Designing a minibinder against ribonuclease VapC

The target is ribonuclease VapC from a Trueperaceae bacterium.

Target sequence: MILLDTHAWLWWLSDPGRLSRAAEERIELARRDGRIVVSAISVWEAALLVKKGRLELTVDMTTLVRGCLALSFLRFEAIDPAIVLGAVELSPFHPDPADRMIVATALRLGAPLVTKDARIRASGSVEAIW

Starting binder sequence: QEKIKINFKFYKRMRKLLKKALKKEGYDLDEVLDEMEKSDPEDRDEIVKEFKKIFKKFGNSDDIKDFIDSDDNKELYELLQFIRIIFKNQ

All structures and binding outcomes here are predicted by computation, not measured.

Problem: Do the binder swaps Ile4Val and Phe8Ser together improve predicted binding to the target?

Solution: No, they make it worse, so the starting design remains the parent sequence, the best so far. Ile4, on the binder's strand, packs against target His7 and Leu55, while Phe8 rests on target Leu13, Val59 and Leu64. The mutant cannot be placed reliably. Lost hydrophobic bulk is a plausible cause, but neither swap can be blamed individually.

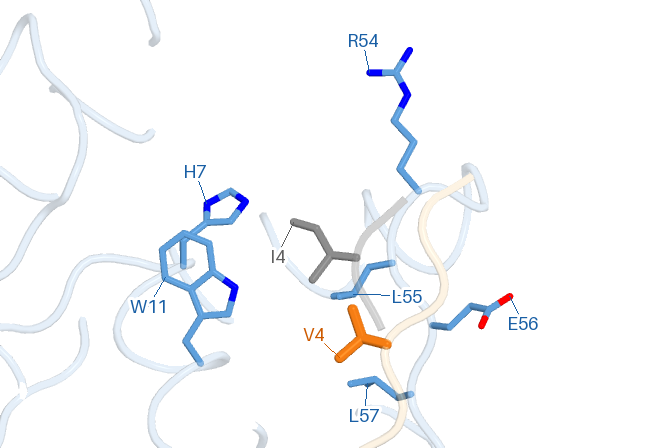
Ile4Val, with the mutant laid onto the earlier pose near target His7, Leu55 and Glu56; old side chains are gray, new ones orange and target residues blue. Dashes in these pictures mark polar contacts in a single prediction; the description keeps to bonds found in a majority of the models.

Problem: Does Lys5Asp reduce the binder's predicted affinity?

Solution: No, affinity seems steady, and the swap is not kept. Lys5 lies against target Glu56, and aspartate puts a like charge there. The strand pairs with the target through its backbone, which may explain the tolerance.

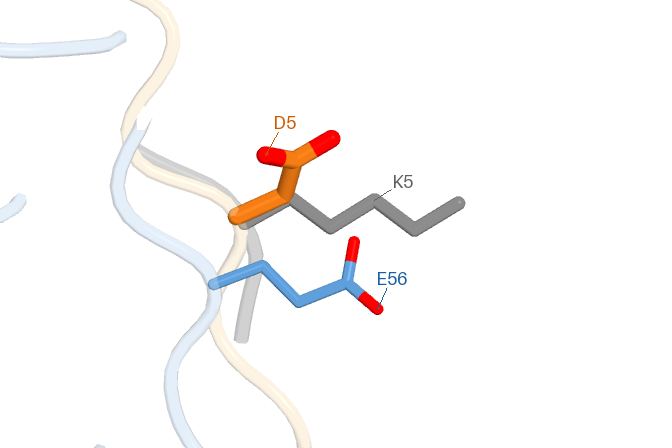
Lys5Asp beside target Glu56.

Problem: In what direction, if any, would Gln90Glu move predicted binding?

Solution: It stays put, as does the parent sequence. Neither side chain at the binder's C-terminus makes a lasting contact with the target.

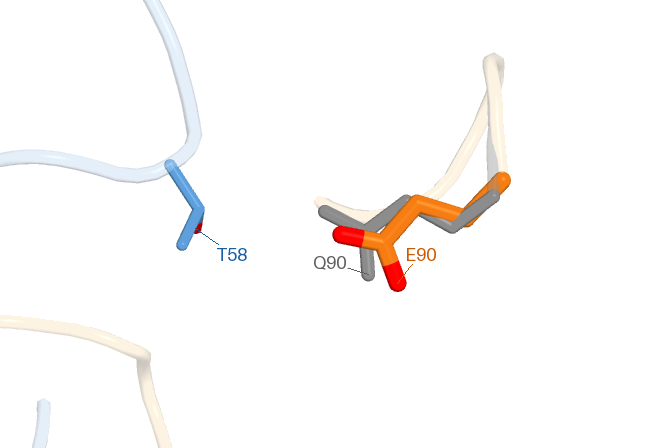
Gln90Glu with target Thr58.

Problem: Does Asn7Gly improve modelled binding?

Solution: No, it's roughly neutral and is set aside. This loop position only grazes target Ser14 and Thr58, with or without a side chain.

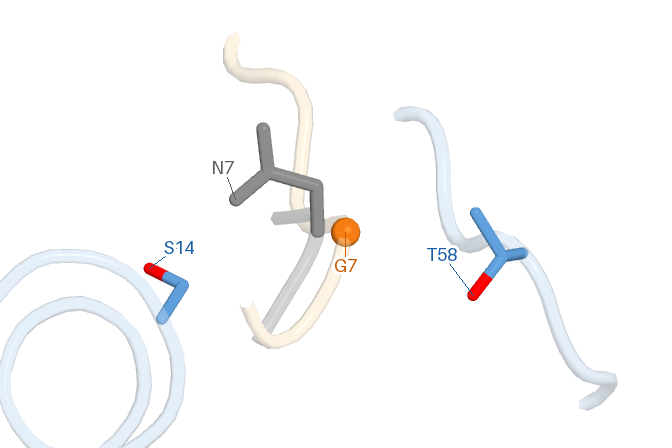
Asn7Gly with target Ser14 and Thr58.

Problem: Does Phe82His reduce predicted affinity?

Solution: Yes, it seems to fall sharply, so Phe82 stays. From the binder's last helix, its ring packs on target Leu13, Gly67 and Leu71. The mutant has no dependable binding pose, probably because the smaller, more polar histidine suits this hydrophobic patch poorly.

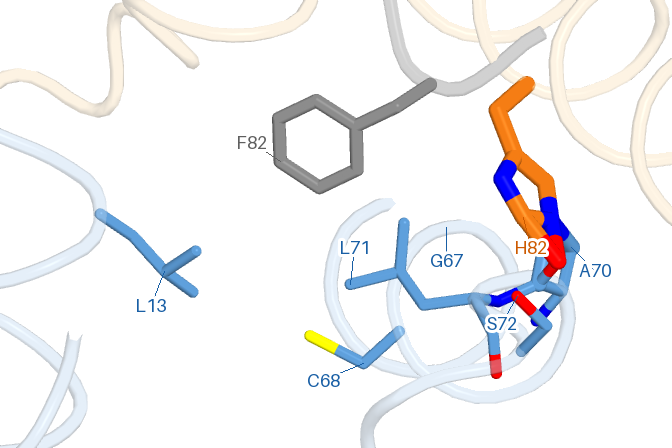
Phe82His with target Leu13, Gly67 and Leu71.

Problem: Which way, if any, would Lys3Arg move predicted binding?

Solution: Neither way, and lysine is retained. Just before the strand, Lys3 packs on target Arg54 and Glu56 and forms a salt bridge with the latter. Arginine preserves both that bridge and the Arg54 packing.

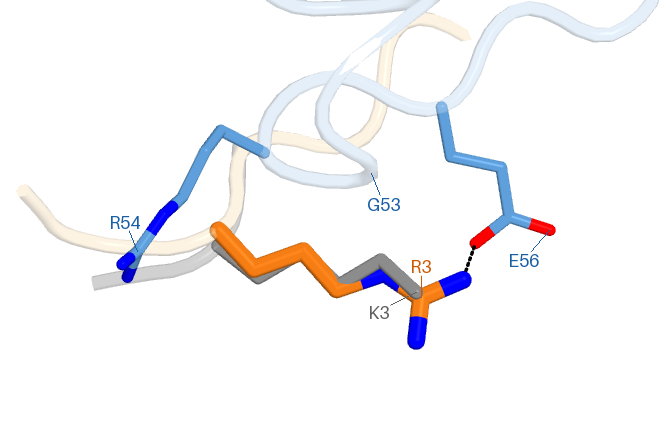
Lys3Arg with target Arg54 and Glu56.

Problem: Does Glu2Phe improve computed binding?

Solution: No, it makes little difference and is dropped. Near the N-terminus, Glu2 only brushes target Arg18 and Arg54, and the aromatic ring does no more than skim Arg54.

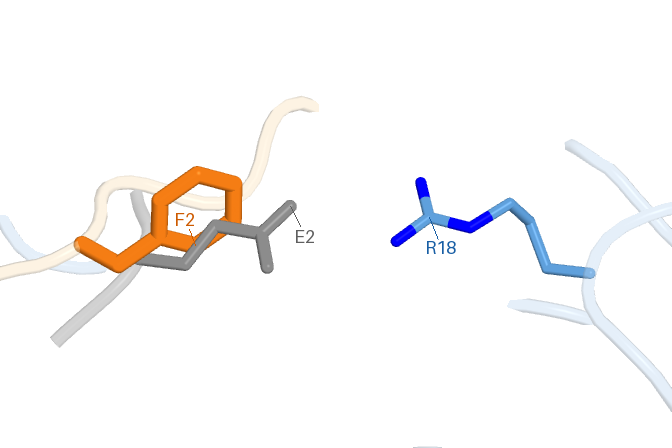
Glu2Phe with target Arg18.

Problem: Do Glu75Gln and Glu78Asp together reduce predicted affinity?

Solution: No, it seems to rise greatly, and this mutant becomes the parent sequence. Both positions lie on the last helix. Glu75 has no stable target contact, whereas Gln75 hydrogen-bonds to the backbone of target Arg31 and Arg32 and to the Arg31 side chain, and packs on target Phe73. Unlike a carboxylate, its amide can donate hydrogen bonds to backbone carbonyls.

The shorter Asp78 keeps glutamate's hydrogen bonds to the backbone and side chain of target Ser72, and still packs on target Leu71. Binder Asp66 also gains a salt bridge with target Arg31. The swaps arrive together, so their separate contributions are unknown.

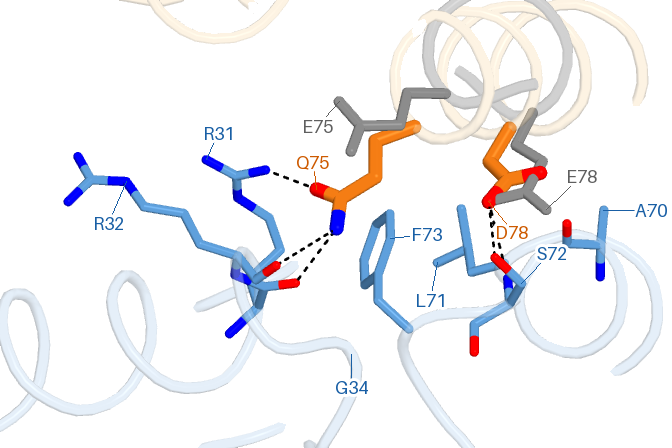
Glu75Gln and Glu78Asp with target Arg31, Arg32, Leu71, Ser72 and Phe73.

Problem: In what direction, if any, would Ser70Asp move predicted binding?

Solution: Downward, so serine stays. Neither residue at this helical position touches the target consistently, and binder Ile6 even gains packing on target Leu55. The contacts do not explain the decline.

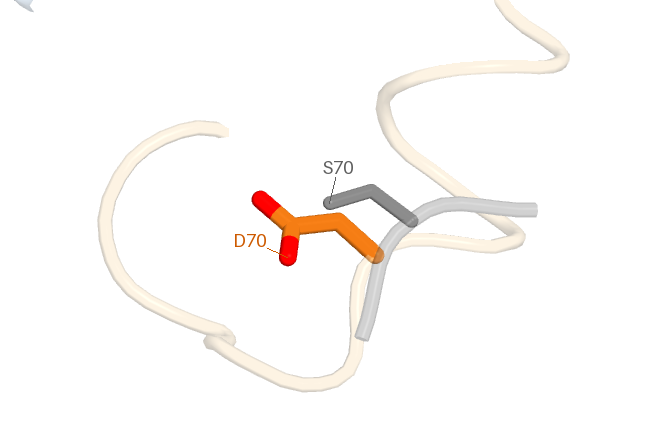
Ser70Asp, with no target residue close enough to draw.

Problem: Does Asp71Tyr improve predicted binding?

Solution: Yes, and it joins the parent sequence. Asp71, in the loop before the last helix, makes no regular target contact. Tyrosine packs on target Arg31, and the backbone of binder Ser70 gains a hydrogen bond to that residue. Aromatic rings sit well against arginine, which may outweigh the contacts that binder Asn7, Phe8 and Lys9 lose around target Leu13 and Ser14.

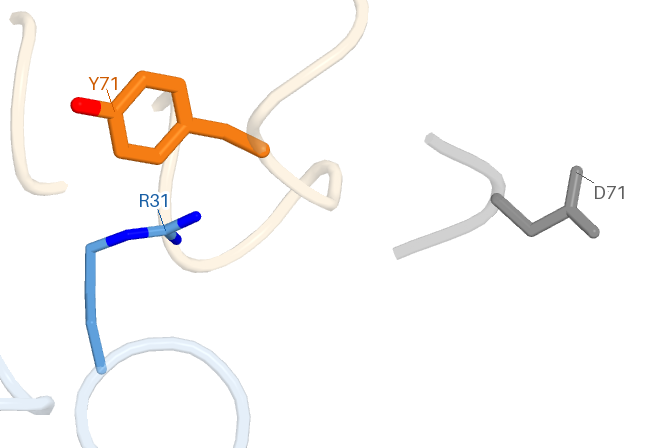
Asp71Tyr with target Arg31, the old binder laid onto the new pose.

Problem: Does Asp78Leu reduce modelled affinity?

Solution: Yes, it seems to drop steeply, and aspartate is kept. Leucine packs on target Leu71, Ser72 and Phe73 but cannot make the hydrogen bonds to Ser72 that aspartate and glutamate both form. Those bonds appear to matter more than extra hydrophobic contact.

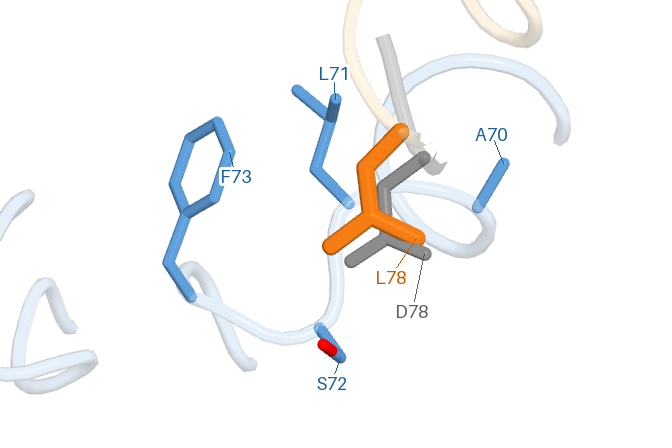
Asp78Leu with target Leu71, Ser72 and Phe73.

Problem: Which way, if any, would Asp78Gln and Phe82Met together move predicted binding?

Solution: Far downward, so both are discarded. The mutant gives no trustworthy pose. It removes the carboxylate that bonds to target Ser72 and the ring that covers target Leu13, Gly67, Cys68 and Leu71. Either loss, or both, could be responsible.

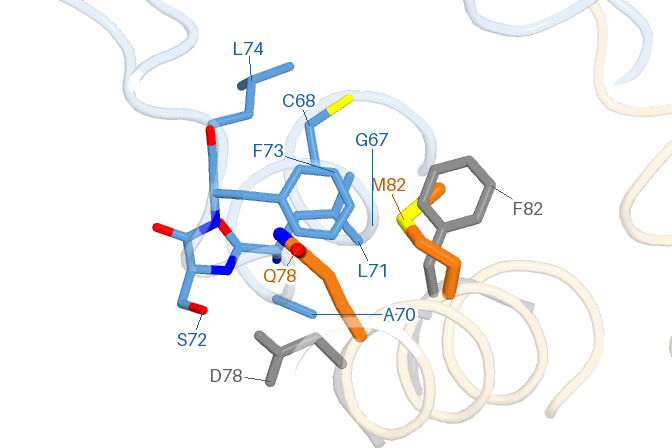
Asp78Gln and Phe82Met, with the mutant laid onto the earlier pose near target Gly67, Cys68, Leu71 and Ser72.

Problem: Does Lys3Asn improve computed binding?

Solution: No, it's about even, and the parent sequence stands. Asparagine keeps the packing on target Arg54 and trades contact with target Glu56 for a hydrogen bond to the backbone of target Gly53. A positive charge seems optional here.

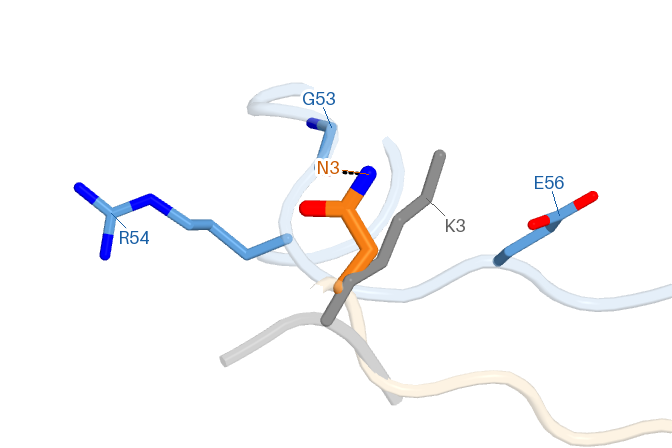
Lys3Asn with target Gly53, Arg54 and Glu56.

Problem: Does Asn7Ser reduce predicted affinity?

Solution: No, it seems to hold level, and the swap is not adopted. Both residues hydrogen-bond to target Ser14 through their backbone. Together with the glycine mutant, this suggests the side chain matters little.

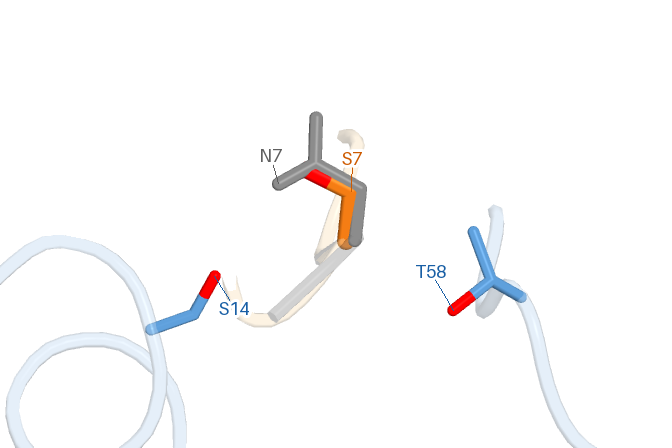
Asn7Ser with target Ser14 and Thr58.

Problem: In what direction, if any, would Glu2Lys move modelled binding?

Solution: It hardly moves, so glutamate remains. Glu2 has only a glancing contact with target Arg54, and lysine has no lasting one, so reversing the charge probably disturbs little.

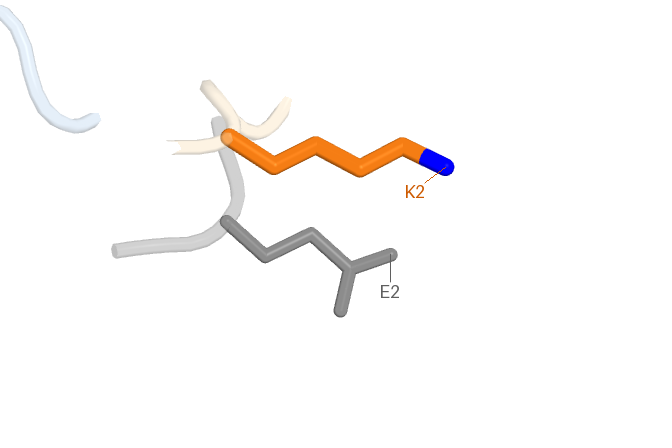
Glu2Lys, with no target residue close enough to draw.

Problem: Does Phe67Lys improve predicted binding?

Solution: Yes, and it is carried forward. Helical Phe67 packs on target Arg31 in the starting design, but by now has no persistent target contact, and neither does lysine. Nearby, binder Ser70 gains a side-chain hydrogen bond to target Arg31, and binder Tyr71 packs on target Phe73. The benefit may be indirect, with its neighbours settling better once the ring is gone.

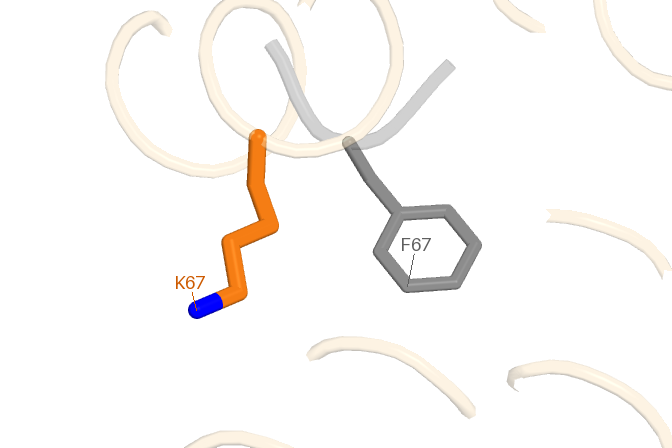
Phe67Lys, with no target residue close enough to draw.

Problem: Does Gln81Lys reduce predicted affinity?

Solution: No, it seems to increase, and the swap is kept. On the last helix, Gln81 scarcely reaches target Ala70, while lysine packs against it, presumably using its longer hydrocarbon stem. Binder Phe82 gains contact with target Cys68, though binder Ile86 loses contact with target Thr63.

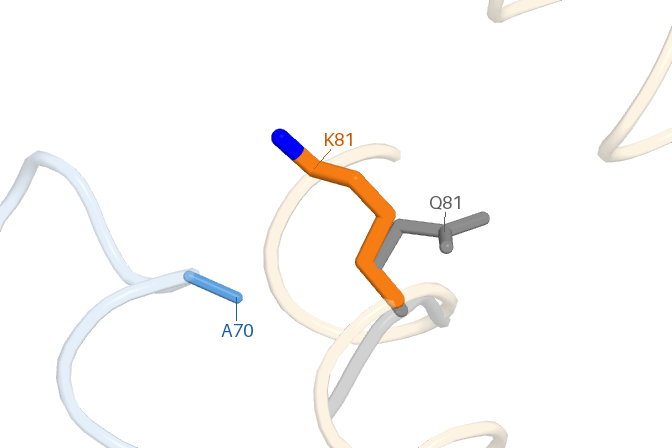
Gln81Lys with target Ala70.

The best design overall carries Phe67Lys, Asp71Tyr, Glu75Gln, Glu78Asp and Gln81Lys. It is predicted to bind far better than the start, with a confidently modelled interface.

Final binder sequence: QEKIKINFKFYKRMRKLLKKALKKEGYDLDEVLDEMEKSDPEDRDEIVKEFKKIFKKFGNSDDIKDKIDSYDNKQLYDLLKFIRIIFKNQ

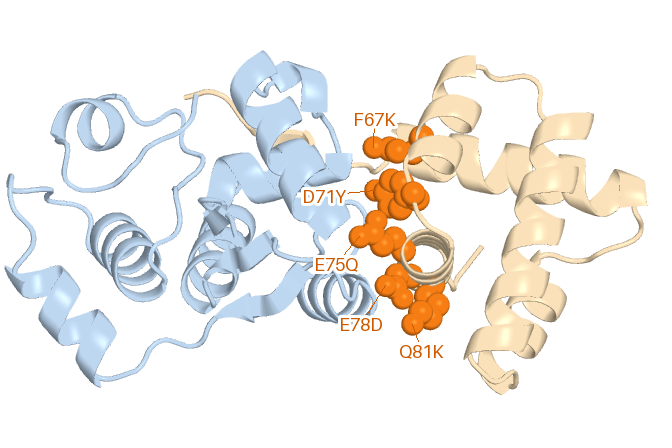
The final complex, with the target pale blue, the binder pale orange and side chains that differ from the start as orange spheres.

The predictions favor a binder that pairs a short strand with the backbone of target Arg54, Glu56 and Thr58. Hydrophobic side chains accompany that pairing: binder Ile4 on target His7 and Leu55, Ile6 on target Leu10 and Leu57, and Phe8 on target Leu64. Shrinking positions 4 and 8 together is disfavored, while positions 2, 3, 5, 7 and 90 tolerate the swaps tried without gaining from them.

Along the binder's last helix, the predictions favor phenylalanine at 82 over target Leu13 and Leu71, a carboxylate at 78 for target Ser72, and lysine at 81 against target Ala70, with Ile85 and Ile86 extending the packing. Around target Arg31 and Phe73, they favor an aromatic ring at binder position 71 and, at least alongside Asp78, a hydrogen-bonding amide at 75, supported by serine at 70 and lysine at 67. The swaps they warn against here are histidine at 82, leucine at 78, aspartate at 70, and glutamine at 78 combined with methionine at 82.